The target was acetoacetate decarboxylase from Actinomycetes, possibly a single domain of it: MKQNYDVKNFFTYLGYPSGDRPYWCEDLRSLSVYCRGDVANLEALLEPTPFELADDRFVVQIADFGNATPGAFYDSGVVIPVRYKDHVGVNYYFEYEDQPWSVAFGREVWGYPKHYGEIELTDGESGVSGTVRRAGKLIFGISMTPAAGHSNESWADMTMYPHLQVHALPQANGPGFTTFEIVSRDTSKDFTLKRKSFGPADVELGSGLSVNGVELKVVEVLGGEYSVGDYACTVENGISTVIDDLLAGPGEARPL

The starting binder was a 63-residue minibinder: GTVQQYFNKMLKYYKGYDIDEEKAMKELKKVAKENGSEDDEITFKQVSKIVNKLFDDGSIKLK

The site on the target combined strand residues, including Tyr23, Trp24 and Ala232, with loops bearing Asp20, Arg21, Pro22, Glu26, Asn67 to Thr69, Asp190 and Thr234 to Glu236. It offered aromatic and nonpolar surface alongside charged groups, mostly acidic. The binder met it with its first and third helices, a loop and a strand.

Every structure, gain and loss described here was estimated by computation, and none was measured. Each design was made by editing the binder's best sequence up to that point, called the parent sequence, and was compared with it.

## Design 1: positions 15 and 44

Arginine in place of Lys15 and aspartate in place of Phe44 made the modelled interaction much weaker. Lys15, in the binder's loop, had formed a salt bridge with target Glu236, while Phe44, in the third helix, had rested against target Trp24, Glu26, Asn67 and Ala68. The variant could not be placed reliably. Arginine preserved the charge, so suspicion fell on aspartate, which removed a ring and would bring negative charge near target Glu26.

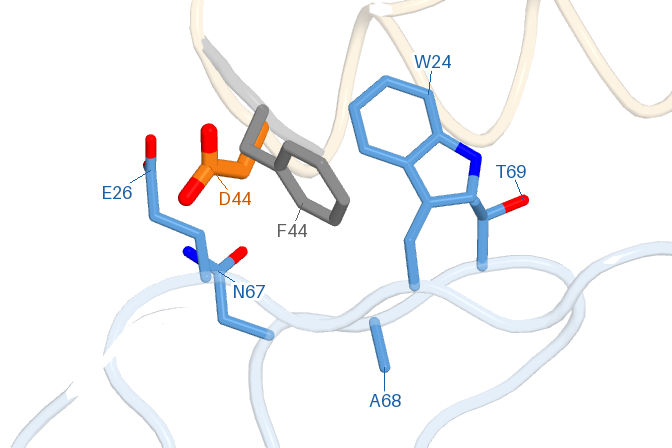
Aspartate in place of Phe44, overlaid on the parent's pose near target Trp24 and Glu26, with the old side chain gray, the new one orange and target residues blue. Only one of the repeated predictions is pictured each time, with dashes for its possible hydrogen bonds; a bond that most other predictions lack is treated as absent in the text.

## Design 2: positions 13, 48 and 55

Lysine in place of Tyr13, aspartate in place of Ser48 and arginine in place of Phe55 brought a large predicted loss. Tyr13, in the first helix, had covered target Trp24, Ala232 and Thr234. In the third helix, Ser48 had hydrogen-bonded to target Thr69 and Phe55 had lain against target Arg21. No dependable pose emerged, but charges at these uncharged contacts were plausibly costly, especially one arginine facing another.

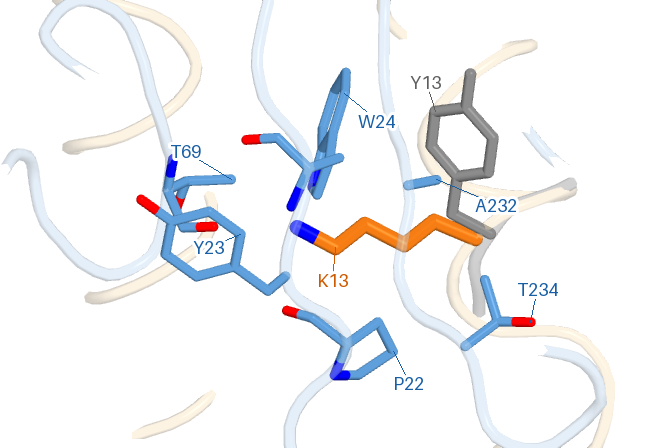
Lysine in place of Tyr13, overlaid on the parent's pose near target Trp24, Ala232 and Thr234.

## Design 3: positions 9, 13 and 44

With tyrosine in place of Lys9, lysine in place of Tyr13 and glutamine in place of Phe44, the modelled interaction weakened sharply. All three original residues had touched target Trp24, and Lys9, in the first helix, had also paired with target Asp230. The new arrangement was uncertain, though the added tyrosine probably could not compensate for the rings removed around the tryptophan.

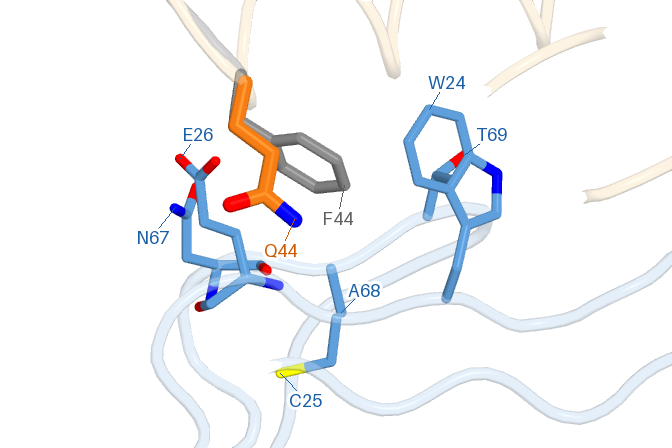
Glutamine in place of Phe44, overlaid on the parent's pose near target Trp24, Glu26 and Asn67.

## Design 4: positions 13, 44 and 52

Leucine in place of Tyr13, tyrosine in place of Phe44 and serine in place of Asn52 gave a large predicted loss. Asn52, in the third helix, had hydrogen-bonded to target Thr69 and touched target Pro70. Serine might have fallen short of them, or the added hydroxyl at 44 might have lacked room. Without a trustworthy pose, the cause remained open.

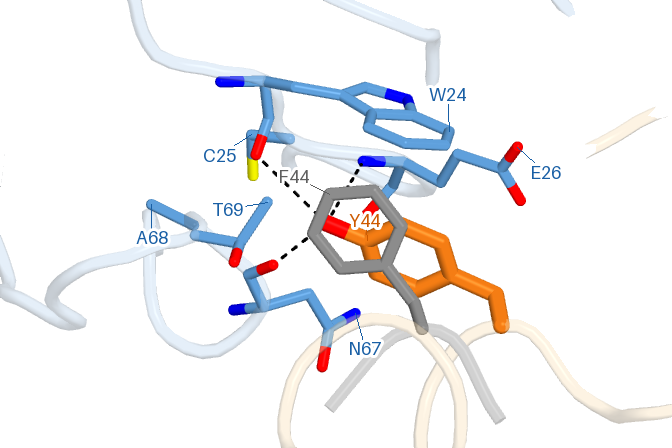
Tyrosine in place of Phe44, near target Trp24, Glu26 and Ala68.

## Design 5: positions 6 and 44

Arginine in place of Tyr6 and lysine in place of Phe44 left the modelled interaction far weaker. Tyr6, in the first helix, had leaned on target Trp24 and hydrogen-bonded to target Glu26. Positive charges might have suited that glutamate, yet no convincing complex formed, suggesting that charge was a poor substitute for aromatic surface here.

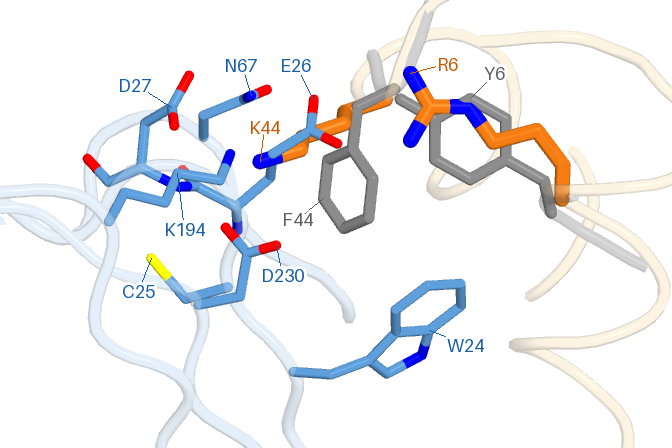
Arginine in place of Tyr6 and lysine in place of Phe44, overlaid on the parent's pose near target Trp24 and Glu26.

## Design 6: positions 15, 44 and 55

Aspartate in place of Lys15, tryptophan in place of Phe44 and isoleucine in place of Phe55 produced a heavy predicted loss. The binder's position was unresolved. Aspartate would be expected to repel target Glu236, the lysine's former partner, while the other edits reshaped the surfaces facing target Trp24 and Arg21.

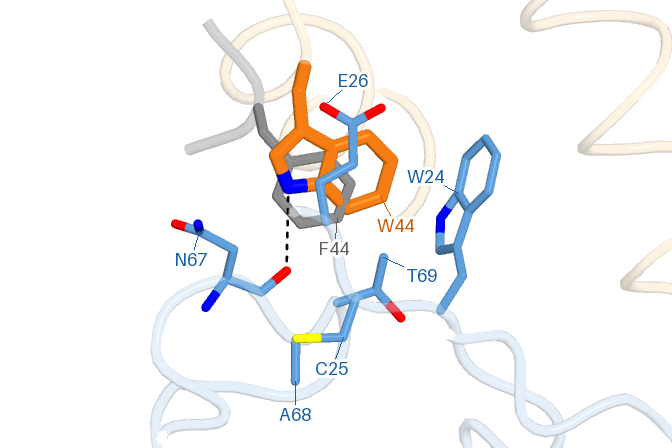
Tryptophan in place of Phe44, near target Trp24, Glu26 and Asn67.

## Design 7: positions 10 and 44

With isoleucine in place of Met10 and tryptophan in place of Phe44, the modelled interaction got weaker. Met10, in the first helix, had only grazed target Trp24. Again there was no reliable pose. The larger ring may have fitted poorly at 44, although the branched isoleucine could also have disturbed its helix.

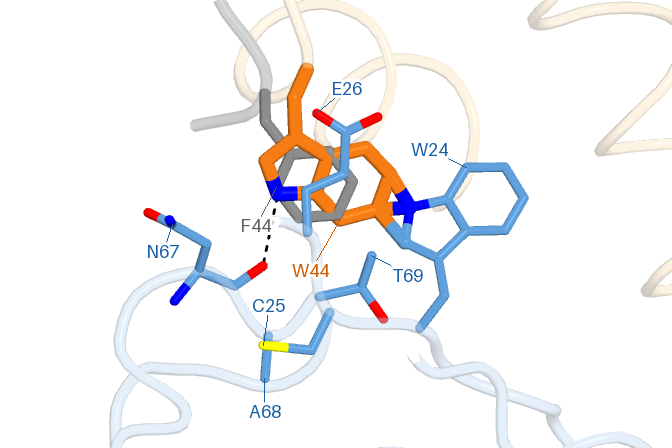
Tryptophan in place of Phe44, beside target Trp24, Ala68 and Thr69.

## Design 8: positions 55 and 62

With tyrosine in place of Phe55 and lysine in place of Leu62, the modelled interaction got stronger. Tyr55 kept an aromatic face against target Arg21. Leu62, in the second strand, had merely brushed target Asp20 and Val235, whereas Lys62 formed a salt bridge with that aspartate.

Elsewhere, binder Tyr14 gained a hydrogen bond to the backbone of target Pro22. Binder Tyr6 and Lys9 drew away from target Trp24, and binder Tyr17 from target Val235. The new charge pair was a plausible source of the gain, though neither edit was tested alone. This design became the parent sequence.

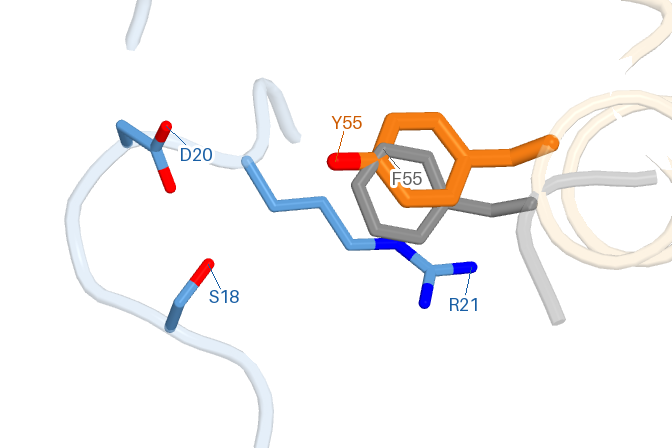
Tyrosine in place of Phe55, near target Ser18, Asp20 and Arg21.

## Design 9: positions 13, 15 and 26

Valine in place of Tyr13, arginine in place of Lys15 and glutamate in place of Lys26 yielded a predicted gain. Val13 gave up the tyrosine's contacts with target Ala232 and Thr234 and nestled against target Pro22, Tyr23 and Trp24. Lys15 had only skimmed target Glu236 in the parent, but Arg15 bridged to both it and target Asp190, a role suited to its broad guanidinium group.

Binder position 26, in the second helix, made no lasting target contact before or after. Binder Lys9 returned to target Trp24 and lost a salt bridge with target Glu26. The edits could not be credited separately, and all three passed into the new parent sequence.

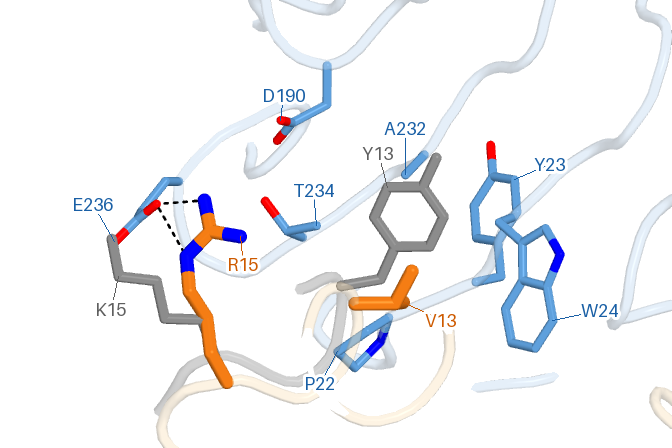
Valine in place of Tyr13 and arginine in place of Lys15, near target Pro22, Tyr23, Trp24, Asp190 and Glu236.

## Design 10: positions 47, 48 and 55

Threonine in place of Val47, asparagine in place of Ser48 and alanine in place of Tyr55 greatly weakened the modelled interaction. Val47, in the third helix, had pressed against target Trp24, which Thr47 scarcely reached. Asn48 kept the hydrogen bond to the backbone of target Thr69, and Ala55 still touched target Arg21, but without a ring.

Binder Lys9 left target Trp24 for target Glu26 and Asp230, coming close to the like charge of target Lys194. Binder Val13 lost target Tyr23, and binder Tyr14 lost its backbone hydrogen bond. The new salt bridges apparently did not repay the looser fit.

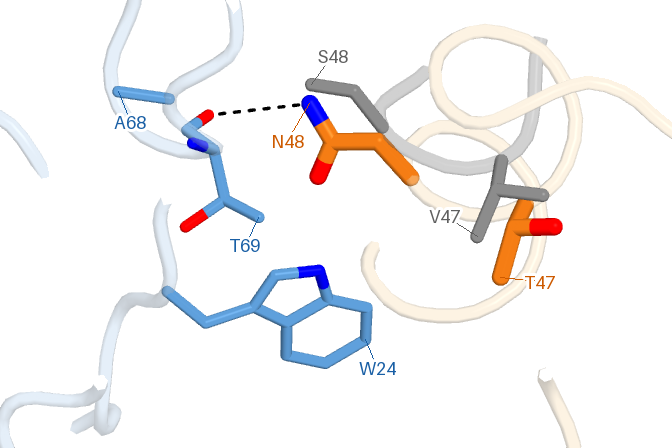
Threonine in place of Val47 and asparagine in place of Ser48, near target Trp24, Ala68 and Thr69.

## Design 11: positions 17, 44 and 55

Isoleucine in place of Tyr17, tyrosine in place of Phe44 and methionine in place of Tyr55 led to a large predicted loss. Tyr17, in the first strand, had lain on target Pro22 and hydrogen-bonded to the backbone of target Asp20. No credible pose was found. Removing the rings beside target Pro22 and Arg21 may have mattered as much as the edit at 44.

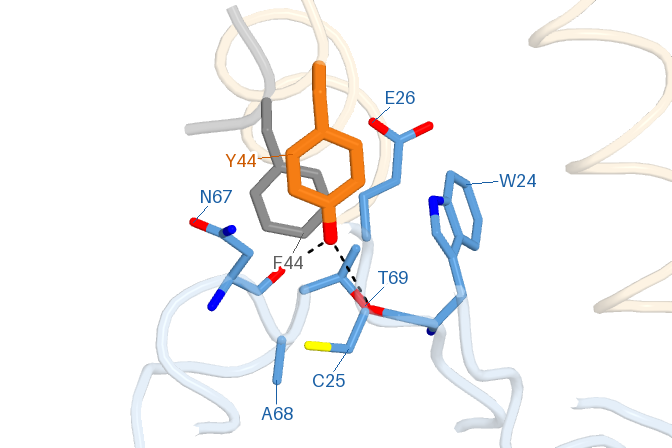
Tyrosine in place of Phe44, beside target Trp24, Asn67 and Thr69.

## Design 12: positions 14 and 51

Threonine in place of Tyr14 and lysine in place of Val51 made the modelled interaction far weaker. Tyr14, in the first helix, had both covered target Pro22 and hydrogen-bonded to its backbone. Val51, in the third, had contacted target Trp24. The variant's placement was unreliable, but threonine was probably too short for the first role, and lysine risked burying a charge in the second.

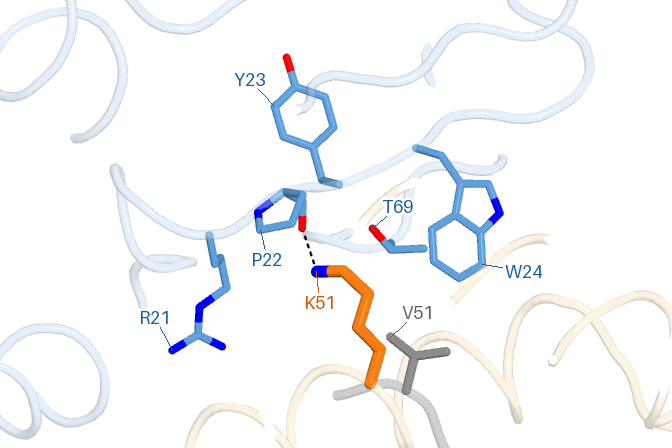
Lysine in place of Val51, near target Pro22, Trp24 and Thr69.

## Design 13: positions 13 and 48

Tyrosine in place of Val13 and threonine in place of Ser48 caused a large predicted loss. The restored tyrosine regained target Ala232 and Thr234 but surrendered target Pro22 and Tyr23. Thr48 touched target Thr69 without the serine's backbone hydrogen bond. Binder Tyr14 picked up target Trp24, while binder Lys9 again left it for target Glu26 and Asp230. This was consistent with valine fitting better at 13, although the missing hydrogen bond offered another explanation.

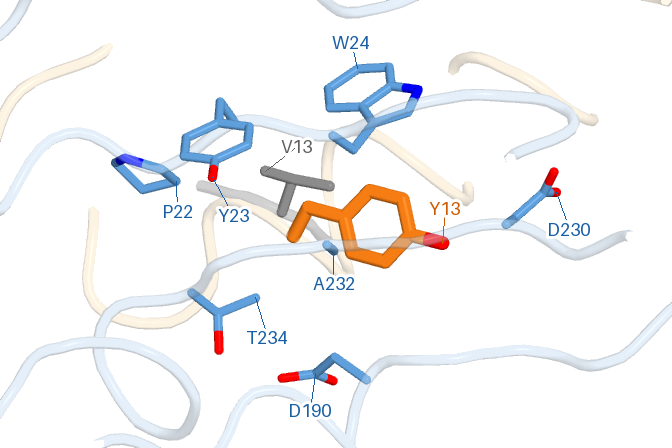
Tyrosine in place of Val13, near target Pro22, Tyr23, Trp24, Ala232 and Thr234.

## Design 14: positions 14 and 44

With tryptophan in place of Tyr14 and leucine in place of Phe44, the modelled interaction became much weaker. Trp14 touched target Arg21 and Pro22 but lacked the tyrosine's backbone hydrogen bond. Leu44 retained target Trp24, Glu26 and Asn67 but missed target Ala68 and Thr69, which phenylalanine had reached in the parent. Binder Asp56 also lost its salt bridge with target Arg21. Staying hydrophobic was apparently not enough.

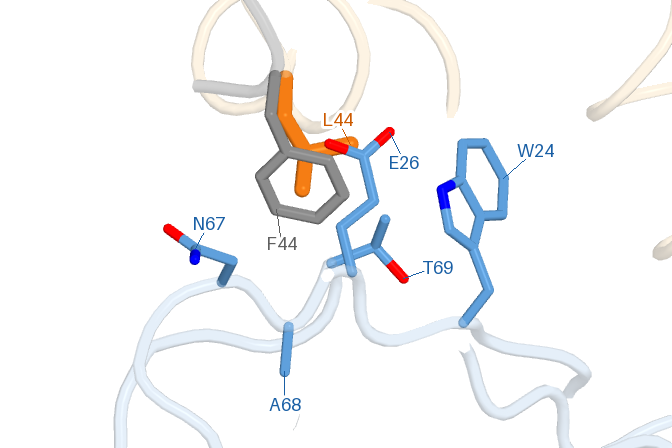
Leucine in place of Phe44, near target Trp24, Asn67, Ala68 and Thr69.

## Design 15: positions 52 and 56

Glutamate in place of Asn52 and lysine in place of Asp56 resulted in a steep predicted loss. In the parent's third helix, Asn52 had hydrogen-bonded to target Arg21 and the backbone of target Thr69, while Asp56 paired with that arginine. Glu52 took over the salt bridge but lost the backbone bond, probably because a carboxylate cannot donate hydrogen bonds as an amide can. Lys56 found no steady partner, and binder Arg15 lost target Asp190.

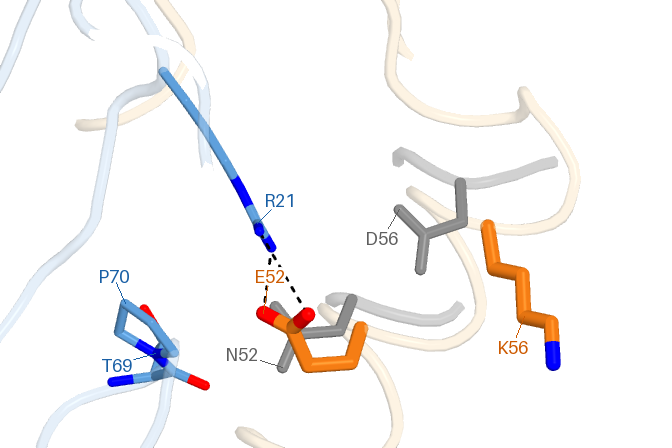
Glutamate in place of Asn52 and lysine in place of Asp56, near target Arg21, Thr69 and Pro70.

## Design 16: positions 6, 9 and 44

Asparagine in place of Tyr6, arginine in place of Lys9 and leucine in place of Phe44 weakened the modelled interaction severely. Tyr6 had hydrogen-bonded to target Glu26, and Lys9 and Phe44 had flanked target Trp24. With no dependable pose, it could only be inferred that the shorter side chains at 6 and 44 left this patch poorly covered.

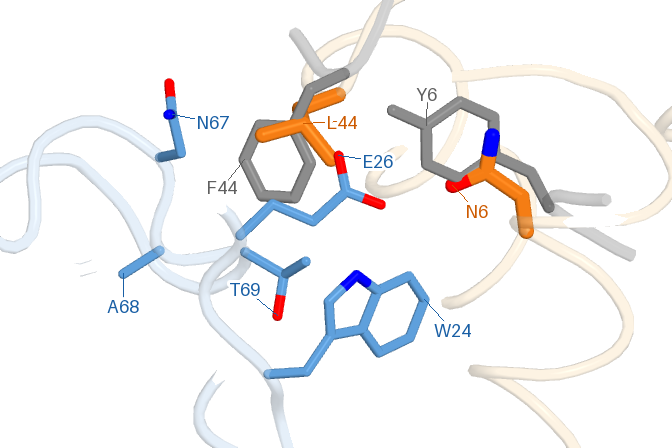
Asparagine in place of Tyr6 and leucine in place of Phe44, near target Trp24 and Glu26.

## Design 17: positions 15 and 44

Tyrosine in place of Arg15 and tryptophan in place of Phe44 gave a large predicted loss. A neutral tyrosine could not reproduce the salt bridges to target Asp190 and Glu236. As in the earlier designs with tryptophan at 44, the binder could not be positioned reliably, so the larger ring remained suspect too.

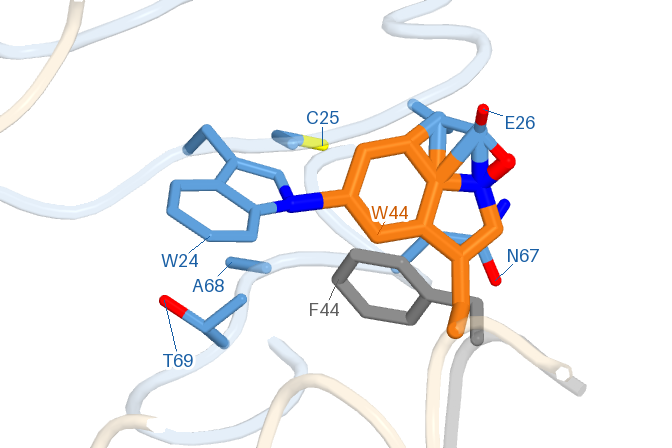
Tryptophan in place of Phe44, alongside target Trp24, Glu26 and Thr69.

## Design 18: positions 6, 48 and 62

Phenylalanine in place of Tyr6, alanine in place of Ser48 and leucine in place of Lys62 made the modelled interaction much weaker. Phe6 lost the hydrogen bond to target Glu26 and only brushed that residue and target Trp24. Ala48 touched target Thr69 without bonding to its backbone, and Leu62 gave up the salt bridge with target Asp20. Each edit removed a polar link, and their costs may have added up.

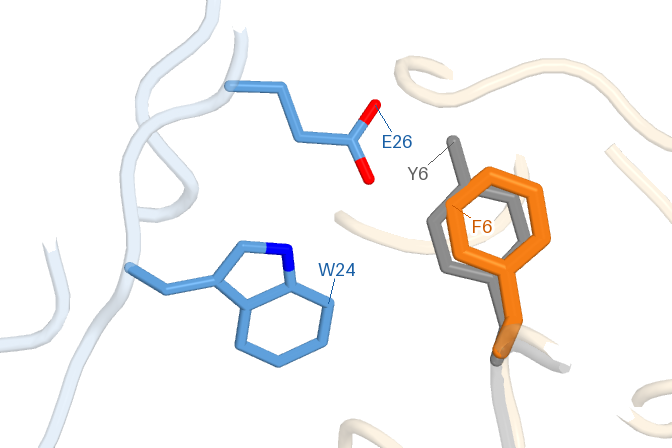
Phenylalanine in place of Tyr6, near target Trp24 and Glu26.

## What the predictions favored

The best design overall was design 9, carrying Val13, Arg15, Glu26, Tyr55 and Lys62. Its modelled interaction was far stronger than that of the starting binder, and its interface was predicted with confidence.

Its sequence was: GTVQQYFNKMLKVYRGYDIDEEKAMEELKKVAKENGSEDDEITFKQVSKIVNKLYDDGSIKKK

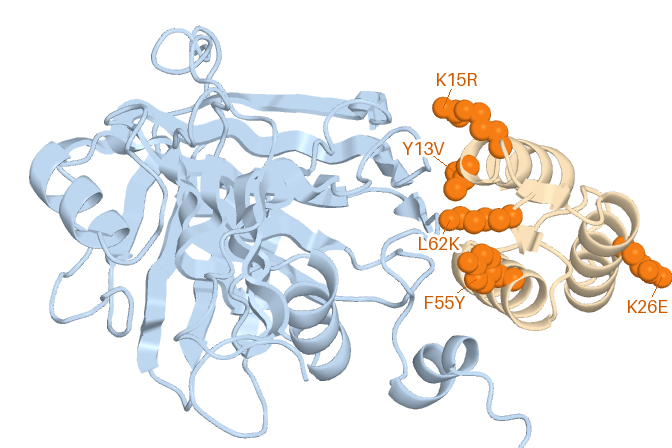
The whole final complex, with the target pale blue, the binder pale orange and the side chains that differ from the start as orange spheres.

Because edits always came in groups, the preferences at single positions were inferences. The predictions favored close, largely nonpolar cover for target Trp24, supplied by binder Phe44, Val13, Val47, Val51 and the long side chain of Lys9. Every design that replaced Phe44 showed a predicted loss, whether the substitute was charged, polar, aliphatic or another aromatic.

Around that center, they favored hydrogen-bonding side chains: binder Tyr6 for target Glu26, Tyr14 and Tyr17 for the target backbone at Pro22 and Asp20, and Ser48 and Asn52 for the backbone of target Thr69. Charges fared best with complementary partners: binder Arg15 with target Asp190 and Glu236, Lys62 with target Asp20, and Asp56, supported by the ring of Tyr55, with target Arg21.

The changes to avoid, by these predictions, were charged or polar replacements for the nonpolar residues around target Trp24, reversed charges at binder positions 15 and 56, loss of the ring at 55, and removal of the groups that hydrogen-bonded to the target's backbone.